Interviewer: The target is a BON domain-containing protein from Enterobacteriaceae: HADRHDSNEPVTDTWITTKVKADLLASSNVPGTEIKVETVNGVVSLSGTVASQAEKDKAVTTAKGIKGVTRVDAAALKVSAAAKR

The starting nanobody, numbered sequentially along its chain: QVQLQESGGGLVQAGGSLRLSCAASGSIDDDDLMTWYRQAPGKQREWVATMTGSGVKLYASSVEGRFTLSRDNAKNTVYLQMNSLKPEDTAVYYCNLMEPRNSYWGQGTQVTVSS

Structure prediction before any mutation:
């Protein structure tokens, strides 16, 4: 689309949150996962539960790849074998 | 300078269906988010559903299973199919296009669901 702004304005936190949620949902390796996403000033916080460390790592990597993300805080994202099938 | 035009609102009985359209004046990029919001009188604007430029769909729990997003890329248009409508779905529905750094709003279309 046409370049509407030639400015240094930051990517909005709302856009980041929605894009992270969408990309996590689209991931085929994180089905049925309950990950909550919040973004403040480009810092994405992930919380909830995943079934494995591999799923946690994938969630963090996915969030880090989103435009405007400066840091991902996943301390509240827990790995629980009980979430595994 | 993207312009959005909503259409498809109207009056319908409970249990009925409507399809809303949001036509964008320009191409929808992979980074764009097309979102429907609604606002009932005296209430805050409520998120309803979002479609990403790549086609991923997100729904509010209050409408999941009843509302369905679809897209016609040739027309730069996103549709909201609203089935099993309830009186509490009565609101002005707004289309929003959100880029990473900016957003654009349509003027809204009225949906009224009578009991």
């Amino acid at each position: 689309h046409a370049d509407r702004h030639d400015s240094n304005e930051p990517v909005t936190d709302t856009w980041i949150t929605t894009k992270v949620k969408a990309d996590l949902l689209a991931s085929s390796n994180v089905p049925g996962t309950e990950i909550k996403v919040e973004t403040v000033n480009g810092v994405v916080s992930l919380s909830g539960t995943v079934a494995s460390q591999a799923e946690k790592d994938k969630a963090v990597t996915t969030a880090k790849g989103i435009k405007g993300v400066t840091r991902v805080d996943a301390a509240a994202l827990k790995v629980s074998a009980a979430a595994k099938r | 300078q993207v312009q959005l035009q909503e259409s498809g609102g109207g009056l319908v009985q409970a249990g009925g269906s409507l399809r809303l359209s949001c036509a964008a004046s320009g191409s929808i990029d992979d980074d764009d988010l097309m979102t429907w919001y609604r606002q009932a009188p005296g209430k805050q604007r409520e998120w309803v559903a979002t479609m990403t430029g790549s086609g991923v769909k997100l729904y509010a729990s209050s409408v999941e299973g009843r509302f369905t997003l679809s897209r016609d890329n040739a027309k730069n248009t996103v549709y909201l199919q609203m089935n099993s409508l309830k009186p509490e779905d009565t609101a002005v529905y707004y289309c929003n296009l959100m880029e990473p750094r900016n957003s654009y709003w349509g003027q809204g279309t009225q949906v009224t669901v009578s009991s």

Designer: All structures and binding effects here are computed predictions, not measurements.

Interviewer: Suppose we introduce D31Y/N102S/Y104W. What happens to binding?

Designer: The binder's D31, in CDR1, packs on target W15, hydrogen-bonds to it through the backbone and forms a salt bridge with K67. In CDR3, N102 has no steady contact and Y104 grazes target R4. Predicted binding stays put, so the start remains the running best. Y31 keeps the W15 contacts but loses the salt bridge, which new packing, W104 on target H5 and L58 on L25, may offset.

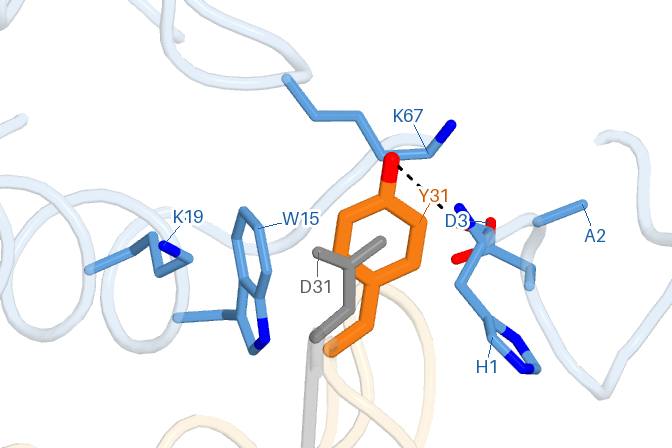
D31Y near target W15 and K67, with the old side chain gray, the new one orange and target residues blue. Here and below, any dashes link polar atoms that lie close in one sampled model; the text follows the consensus of the predictions, so the two can differ.

Interviewer: How does G53S/M98R/R101Y fare against the running best?

Designer: G53, in CDR2, has no steady contact. In CDR3, M98 packs on target T14 and W15, and R101 on E9 and V11. The design fares far worse in the prediction, with no reliable placement on the target. A charge on the W15 ring's nonpolar neighbor could be costly, but the mutations aren't separated.

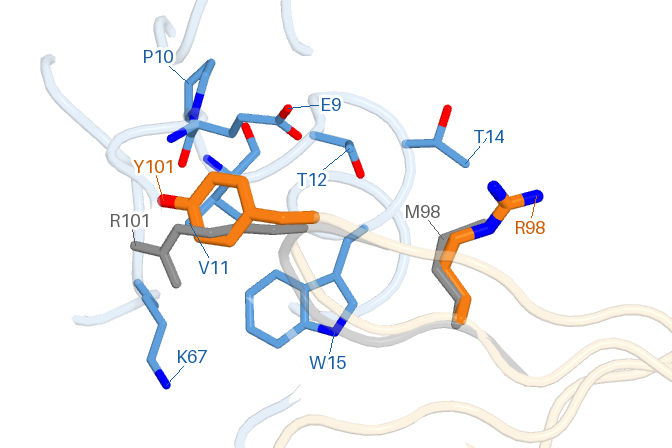
M98R and R101Y laid onto the earlier pose, near target E9, V11, T14 and W15.

Interviewer: Is L33W/L58R/P100N predicted to bind more strongly?

Designer: L33, in CDR1, rests on target W15 and T18, and L58, in CDR2, on A22. CDR3's P100 packs on W15 and K67 and shares a backbone hydrogen bond with T12. No, it appears to bind far more weakly, and its pose is uncertain. Three nonpolar contacts change together, so added bulk, charge or loop flexibility could each be responsible.

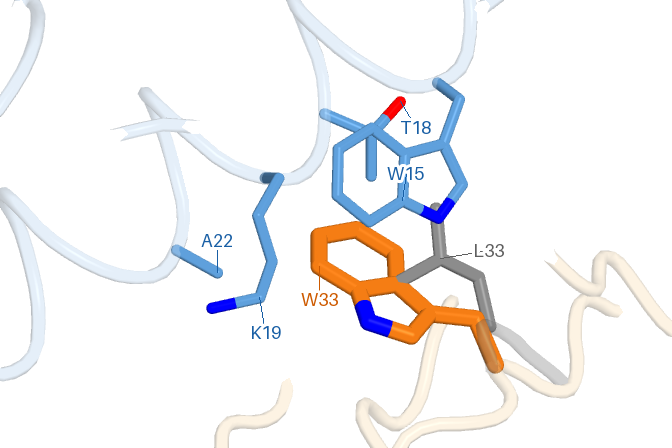
L33W laid onto the earlier pose, near target W15, T18, K19 and A22.

Interviewer: What happens with L33K/E99Y?

Designer: L33 covers target W15 and T18, while CDR3's E99 hydrogen-bonds to target H1 and pairs with R4. Predicted binding decreases, and no clear pose emerges. Lysine probably suits that nonpolar patch poorly, and tyrosine cannot replace a salt bridge.

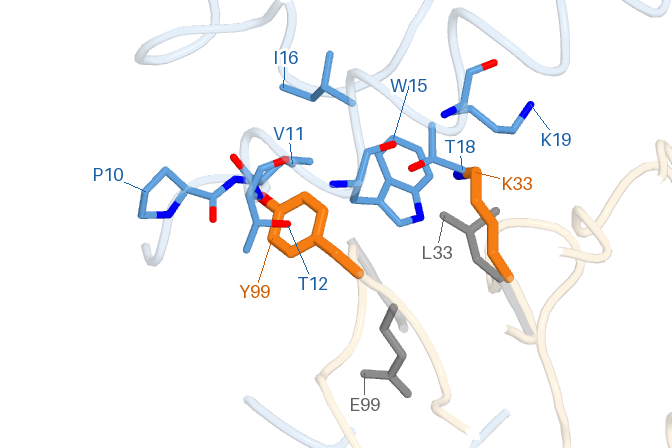
E99Y and L33K laid onto the earlier pose, near target T12, W15 and T18.

Interviewer: How does P100N/R101D/Y104Q compare?

Designer: P100 lies against target T12, W15 and K67, R101 against E9 and V11, and Y104 just reaches R4. This design is predicted to fare far worse, without a dependable pose. Losing proline may loosen CDR3, and aspartate could repel target E9.

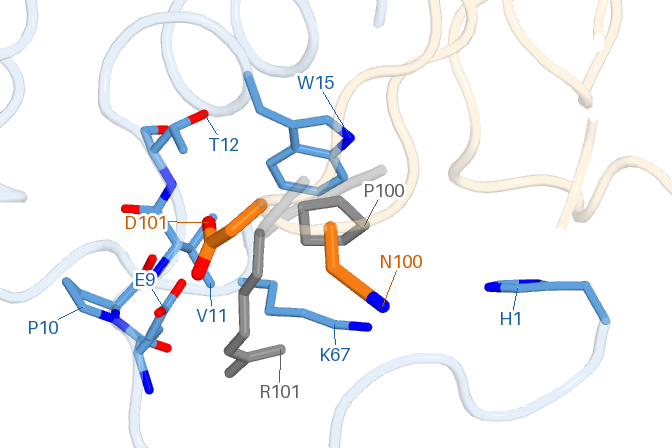
P100N and R101D laid onto the earlier pose, near target E9, T12, W15 and K67.

Interviewer: Is D29E/D31S/L33R expected to bind more strongly?

Designer: All three sit in CDR1, where D29 hydrogen-bonds to target H1, D31 meets W15 and K67, and L33 meets W15 and T18. No, it appears far weaker, and cannot be placed with confidence. Every L33 replacement so far accompanies a loss, suggesting that leucine's size and nonpolar surface matter, though it never changes alone.

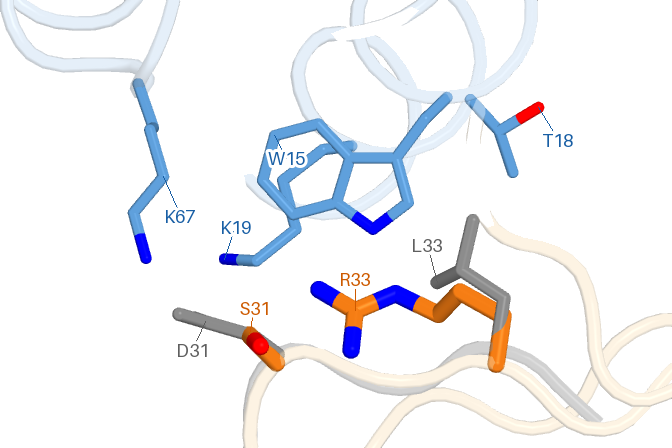
L33R and D31S laid onto the earlier pose, near target W15, T18 and K67.

Interviewer: Suppose we make D29S/M98E/R101H. What does binding do?

Designer: D29 touches target H1, M98 touches T14 and W15, and R101 touches E9 and V11. Computed binding drops sharply, leaving the pose unresolved. Position 98 again receives a charge, now of the opposite sign, which hints that it needs a nonpolar side chain.

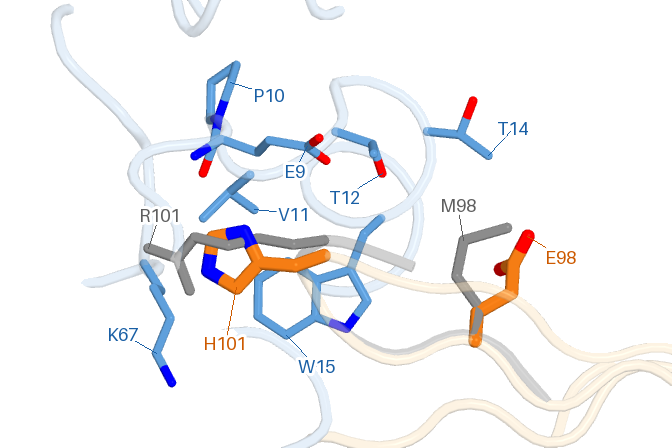
R101H and M98E laid onto the earlier pose, near target E9, V11, T14 and W15.

Interviewer: How does D29N/K57S fare?

Designer: D29 packs on and hydrogen-bonds to target H1, and K57, in CDR2, brushes L25. The design is predicted to fare about equally, so we keep the start. Neither new residue holds a steady contact, suggesting that the old ones contribute little.

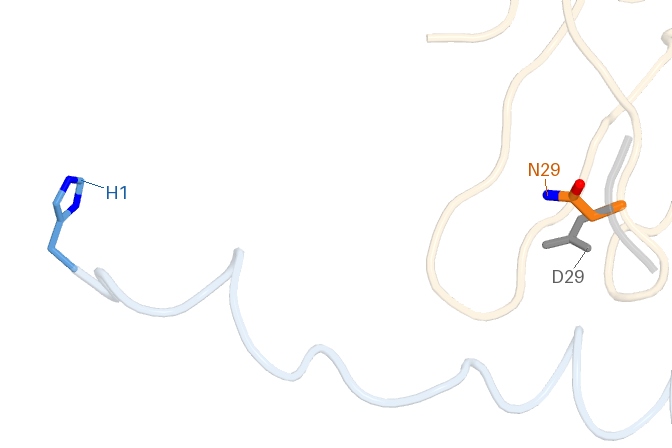
D29N beside target H1.

Interviewer: Is E99D/R101Y predicted to bind more strongly?

Designer: E99 engages target H1 and R4, and R101 lies on E9 and V11. Yes, it appears to bind more strongly, and becomes the running best. D99 gives up H1 but keeps the R4 salt bridge, and the binder's D32 now pairs with R4 too. Y101 spreads across target H5, E9, P10 and V11. A broad ring on that loop and two acids around R4 plausibly both help. R101Y's presence here also casts suspicion on G53S or M98R for the earlier loss.

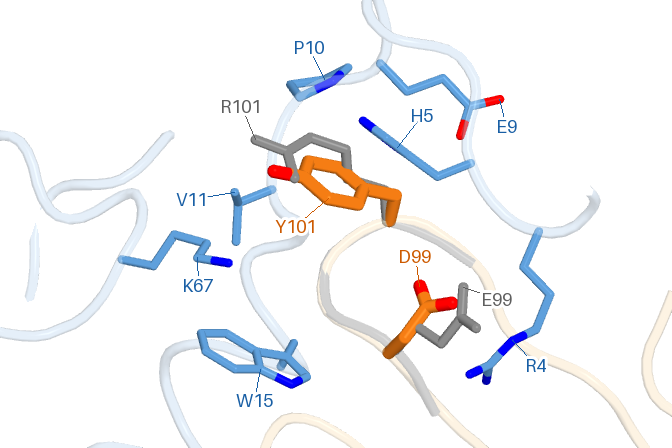
R101Y and E99D near target R4, H5, E9, P10 and V11.

Interviewer: What happens if we add S27P/N102G to that?

Designer: S27, in CDR1, skims target R4, and N102 now hydrogen-bonds to the R4 backbone. Predicted binding holds level, and the running best stands. P27 still skims R4, while G102 loses the hydrogen bond. New contacts may compensate: D99 bonds to target H5, and D31 and P100 pack on H1.

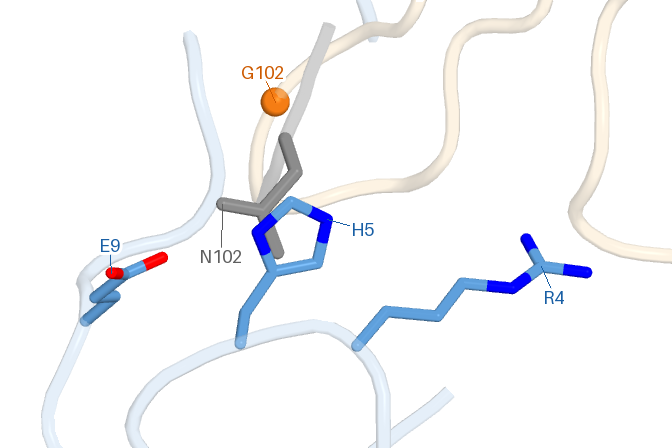
N102G near target R4, H5 and E9.

Interviewer: How does S27Y/D29L/D31I compare with the running best?

Designer: S27 is at the edge of target R4, D29 contacts H1, and D31 contacts W15 and K67. It fares far worse in the prediction. The binder shifts, and none of the new residues makes steady contact. D32 moves to target W15, and both R4 salt bridges disappear. Making this polar stretch so hydrophobic may disturb how CDR1 sits.

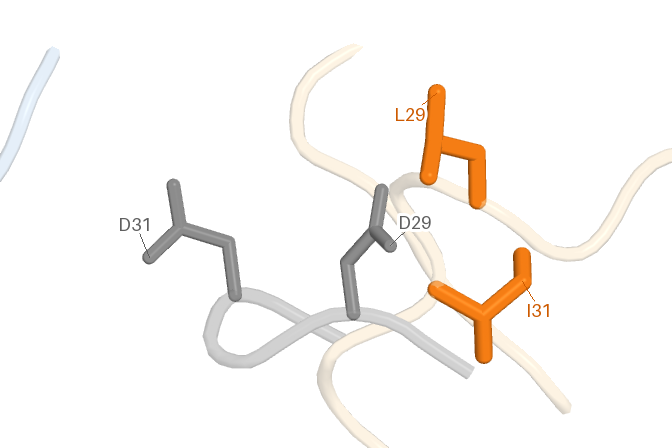
D31I and D29L, with the old binder laid onto the new pose and no target residue close enough to draw.

Interviewer: Is D32Y/M98E/Y101H expected to bind more strongly?

Designer: D32, in CDR1, pairs with target R4, M98 packs on T14 and W15, and Y101 covers H5 and E9 through V11. No, it appears to bind far more weakly, with no trustworthy pose. It removes an acid from R4, puts a charge by W15 and shrinks the ring at 101, any of which could hurt.

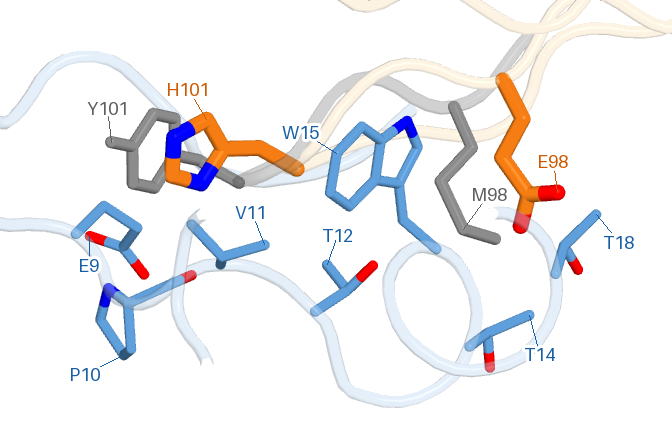
Y101H and M98E near target E9, V11, T14 and W15.

Interviewer: What does D99M/Y101P do to binding?

Designer: D99 forms a salt bridge with target R4, and Y101 lies along H5, E9, P10 and V11. Predicted binding decreases. The pose moves, M99 finds no steady partner, and P101 only grazes target V11 and T12. The binder's S103 picks up V11, but V2 loses R4 and D29 loses H1. CDR3's acid and ring probably help hold the target's loop together with the binder.

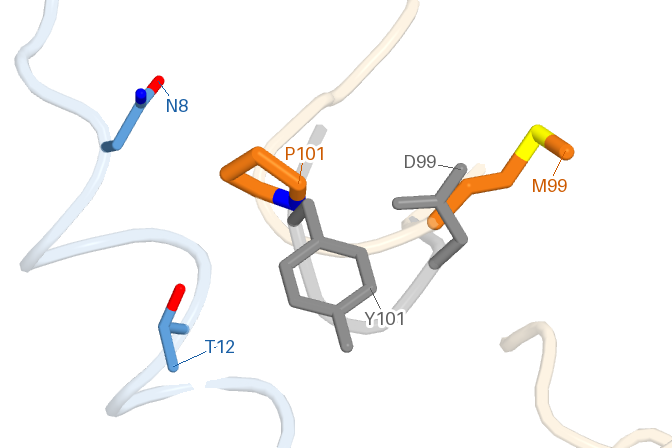
Y101P and D99M near target N8 and T12, with the old binder laid onto the new pose.

Interviewer: How does D29R/G53V/L58W fare?

Designer: D29 contacts target H1, G53 has no steady partner, and L58 packs on A22 and L25. It is predicted to fare better, and becomes the running best. W58 covers target T18, K21, A22 and L25, a helix face that seems to suit a large ring. R29 forms a salt bridge with target D6 and packs on R4 despite their like charges. V53 makes no steady contact. The binder's S27 gains a backbone hydrogen bond to R4, and Y101 reaches S7. The gain can't be assigned to one mutation.

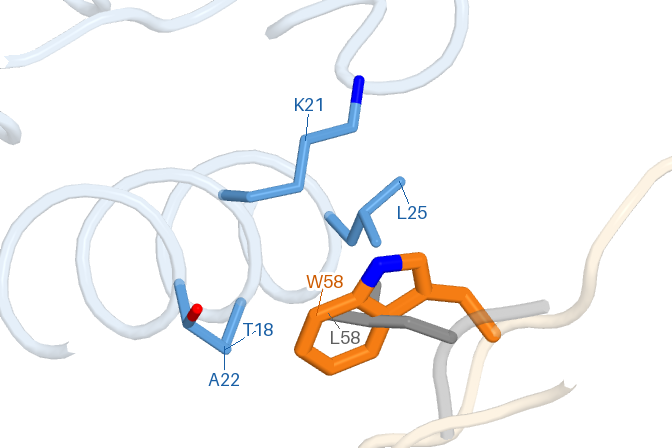
L58W beside target T18, K21, A22 and L25.

Interviewer: Is R29K/Y101K/Y104L predicted to improve on that?

Designer: R29 meets target R4 and D6, Y101 packs on D6, S7 and E9 through V11, and Y104 now packs on R4. No, it appears far weaker. K29 loses D6 but stays near R4's positive charge, and L104 hardly reaches R4. K101 hydrogen-bonds to the backbone of target S7 and E9 but packs only on E9. Lost packing and uncompensated repulsion are likely costs.

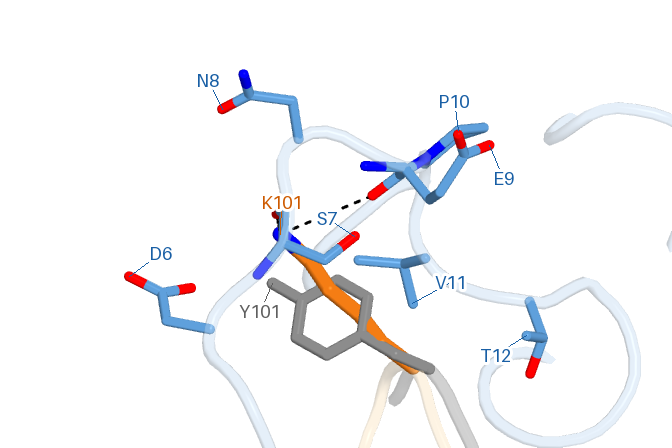
Y101K beside the target stretch from D6 to T12.

Interviewer: And what happens to binding with L33N/T52I/Y101K?

Designer: L33 packs on target W15 and T18, CDR2's T52 brushes A22, and Y101 spans the loop from D6 to V11. Predicted binding falls steeply. N33 keeps T18 but loses W15, while I52 packs on A22. K101 gains a salt bridge with target D6 and a hydrogen bond to the S7 backbone. These gains apparently cannot replace the leucine and tyrosine packing.

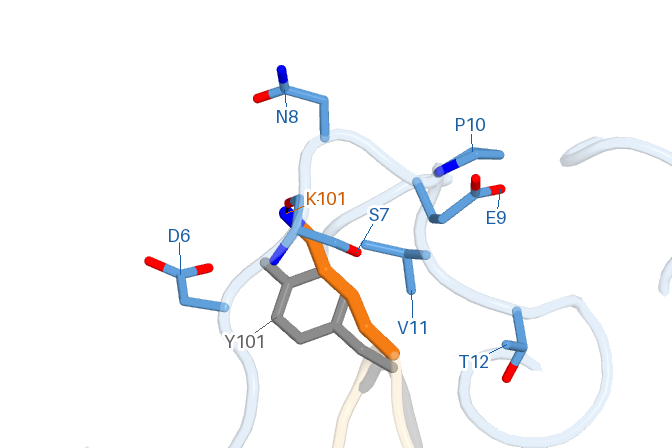
Y101K near target D6, S7, E9 and V11.

Interviewer: Which design is best overall?

Designer: The one carrying D29R/G53V/L58W/E99D/R101Y. It has a confidently modelled interface and is predicted to bind far better than the start.

Its sequence is: QVQLQESGGGLVQAGGSLRLSCAASGSIRDDDLMTWYRQAPGKQREWVATMTVSGVKWYASSVEGRFTLSRDNAKNTVYLQMNSLKPEDTAVYYCNLMDPYNSYWGQGTQVTVSS

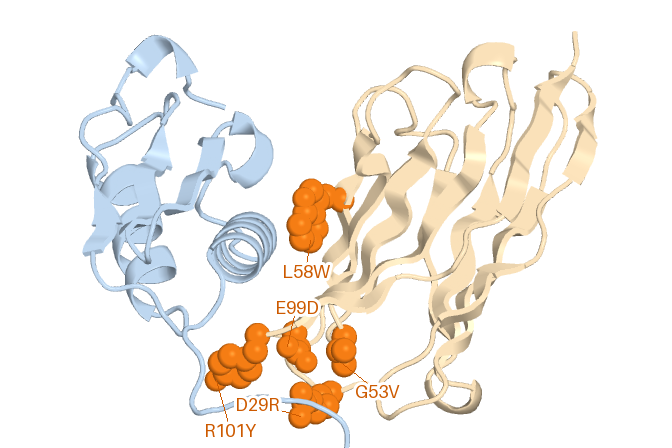
The final complex, with the target pale blue, the binder pale orange and side chains differing from the start as orange spheres.

Interviewer: What does this target want from a binder?

Designer: The predictions favor nonpolar packing along the target's helix: the binder's L33, M98 and P100 around W15, and tryptophan at 58 across T18, K21, A22 and L25. P100 also joins its backbone to target T12. On the target's N-terminal loop, they favor tyrosine at binder position 101 over D6 to V11, acids at 32 and 99 for R4, and possibly arginine at 29 for D6. Binder positions 27, 31, 57 and 102 tolerate some substitutions.

They disfavor charges at 33 or 98, replacing P100, making 27, 29 and 31 hydrophobic together, and trading the tyrosine's broad packing for a few polar bonds. Since mutations always come in groups, each single-position preference remains an inference.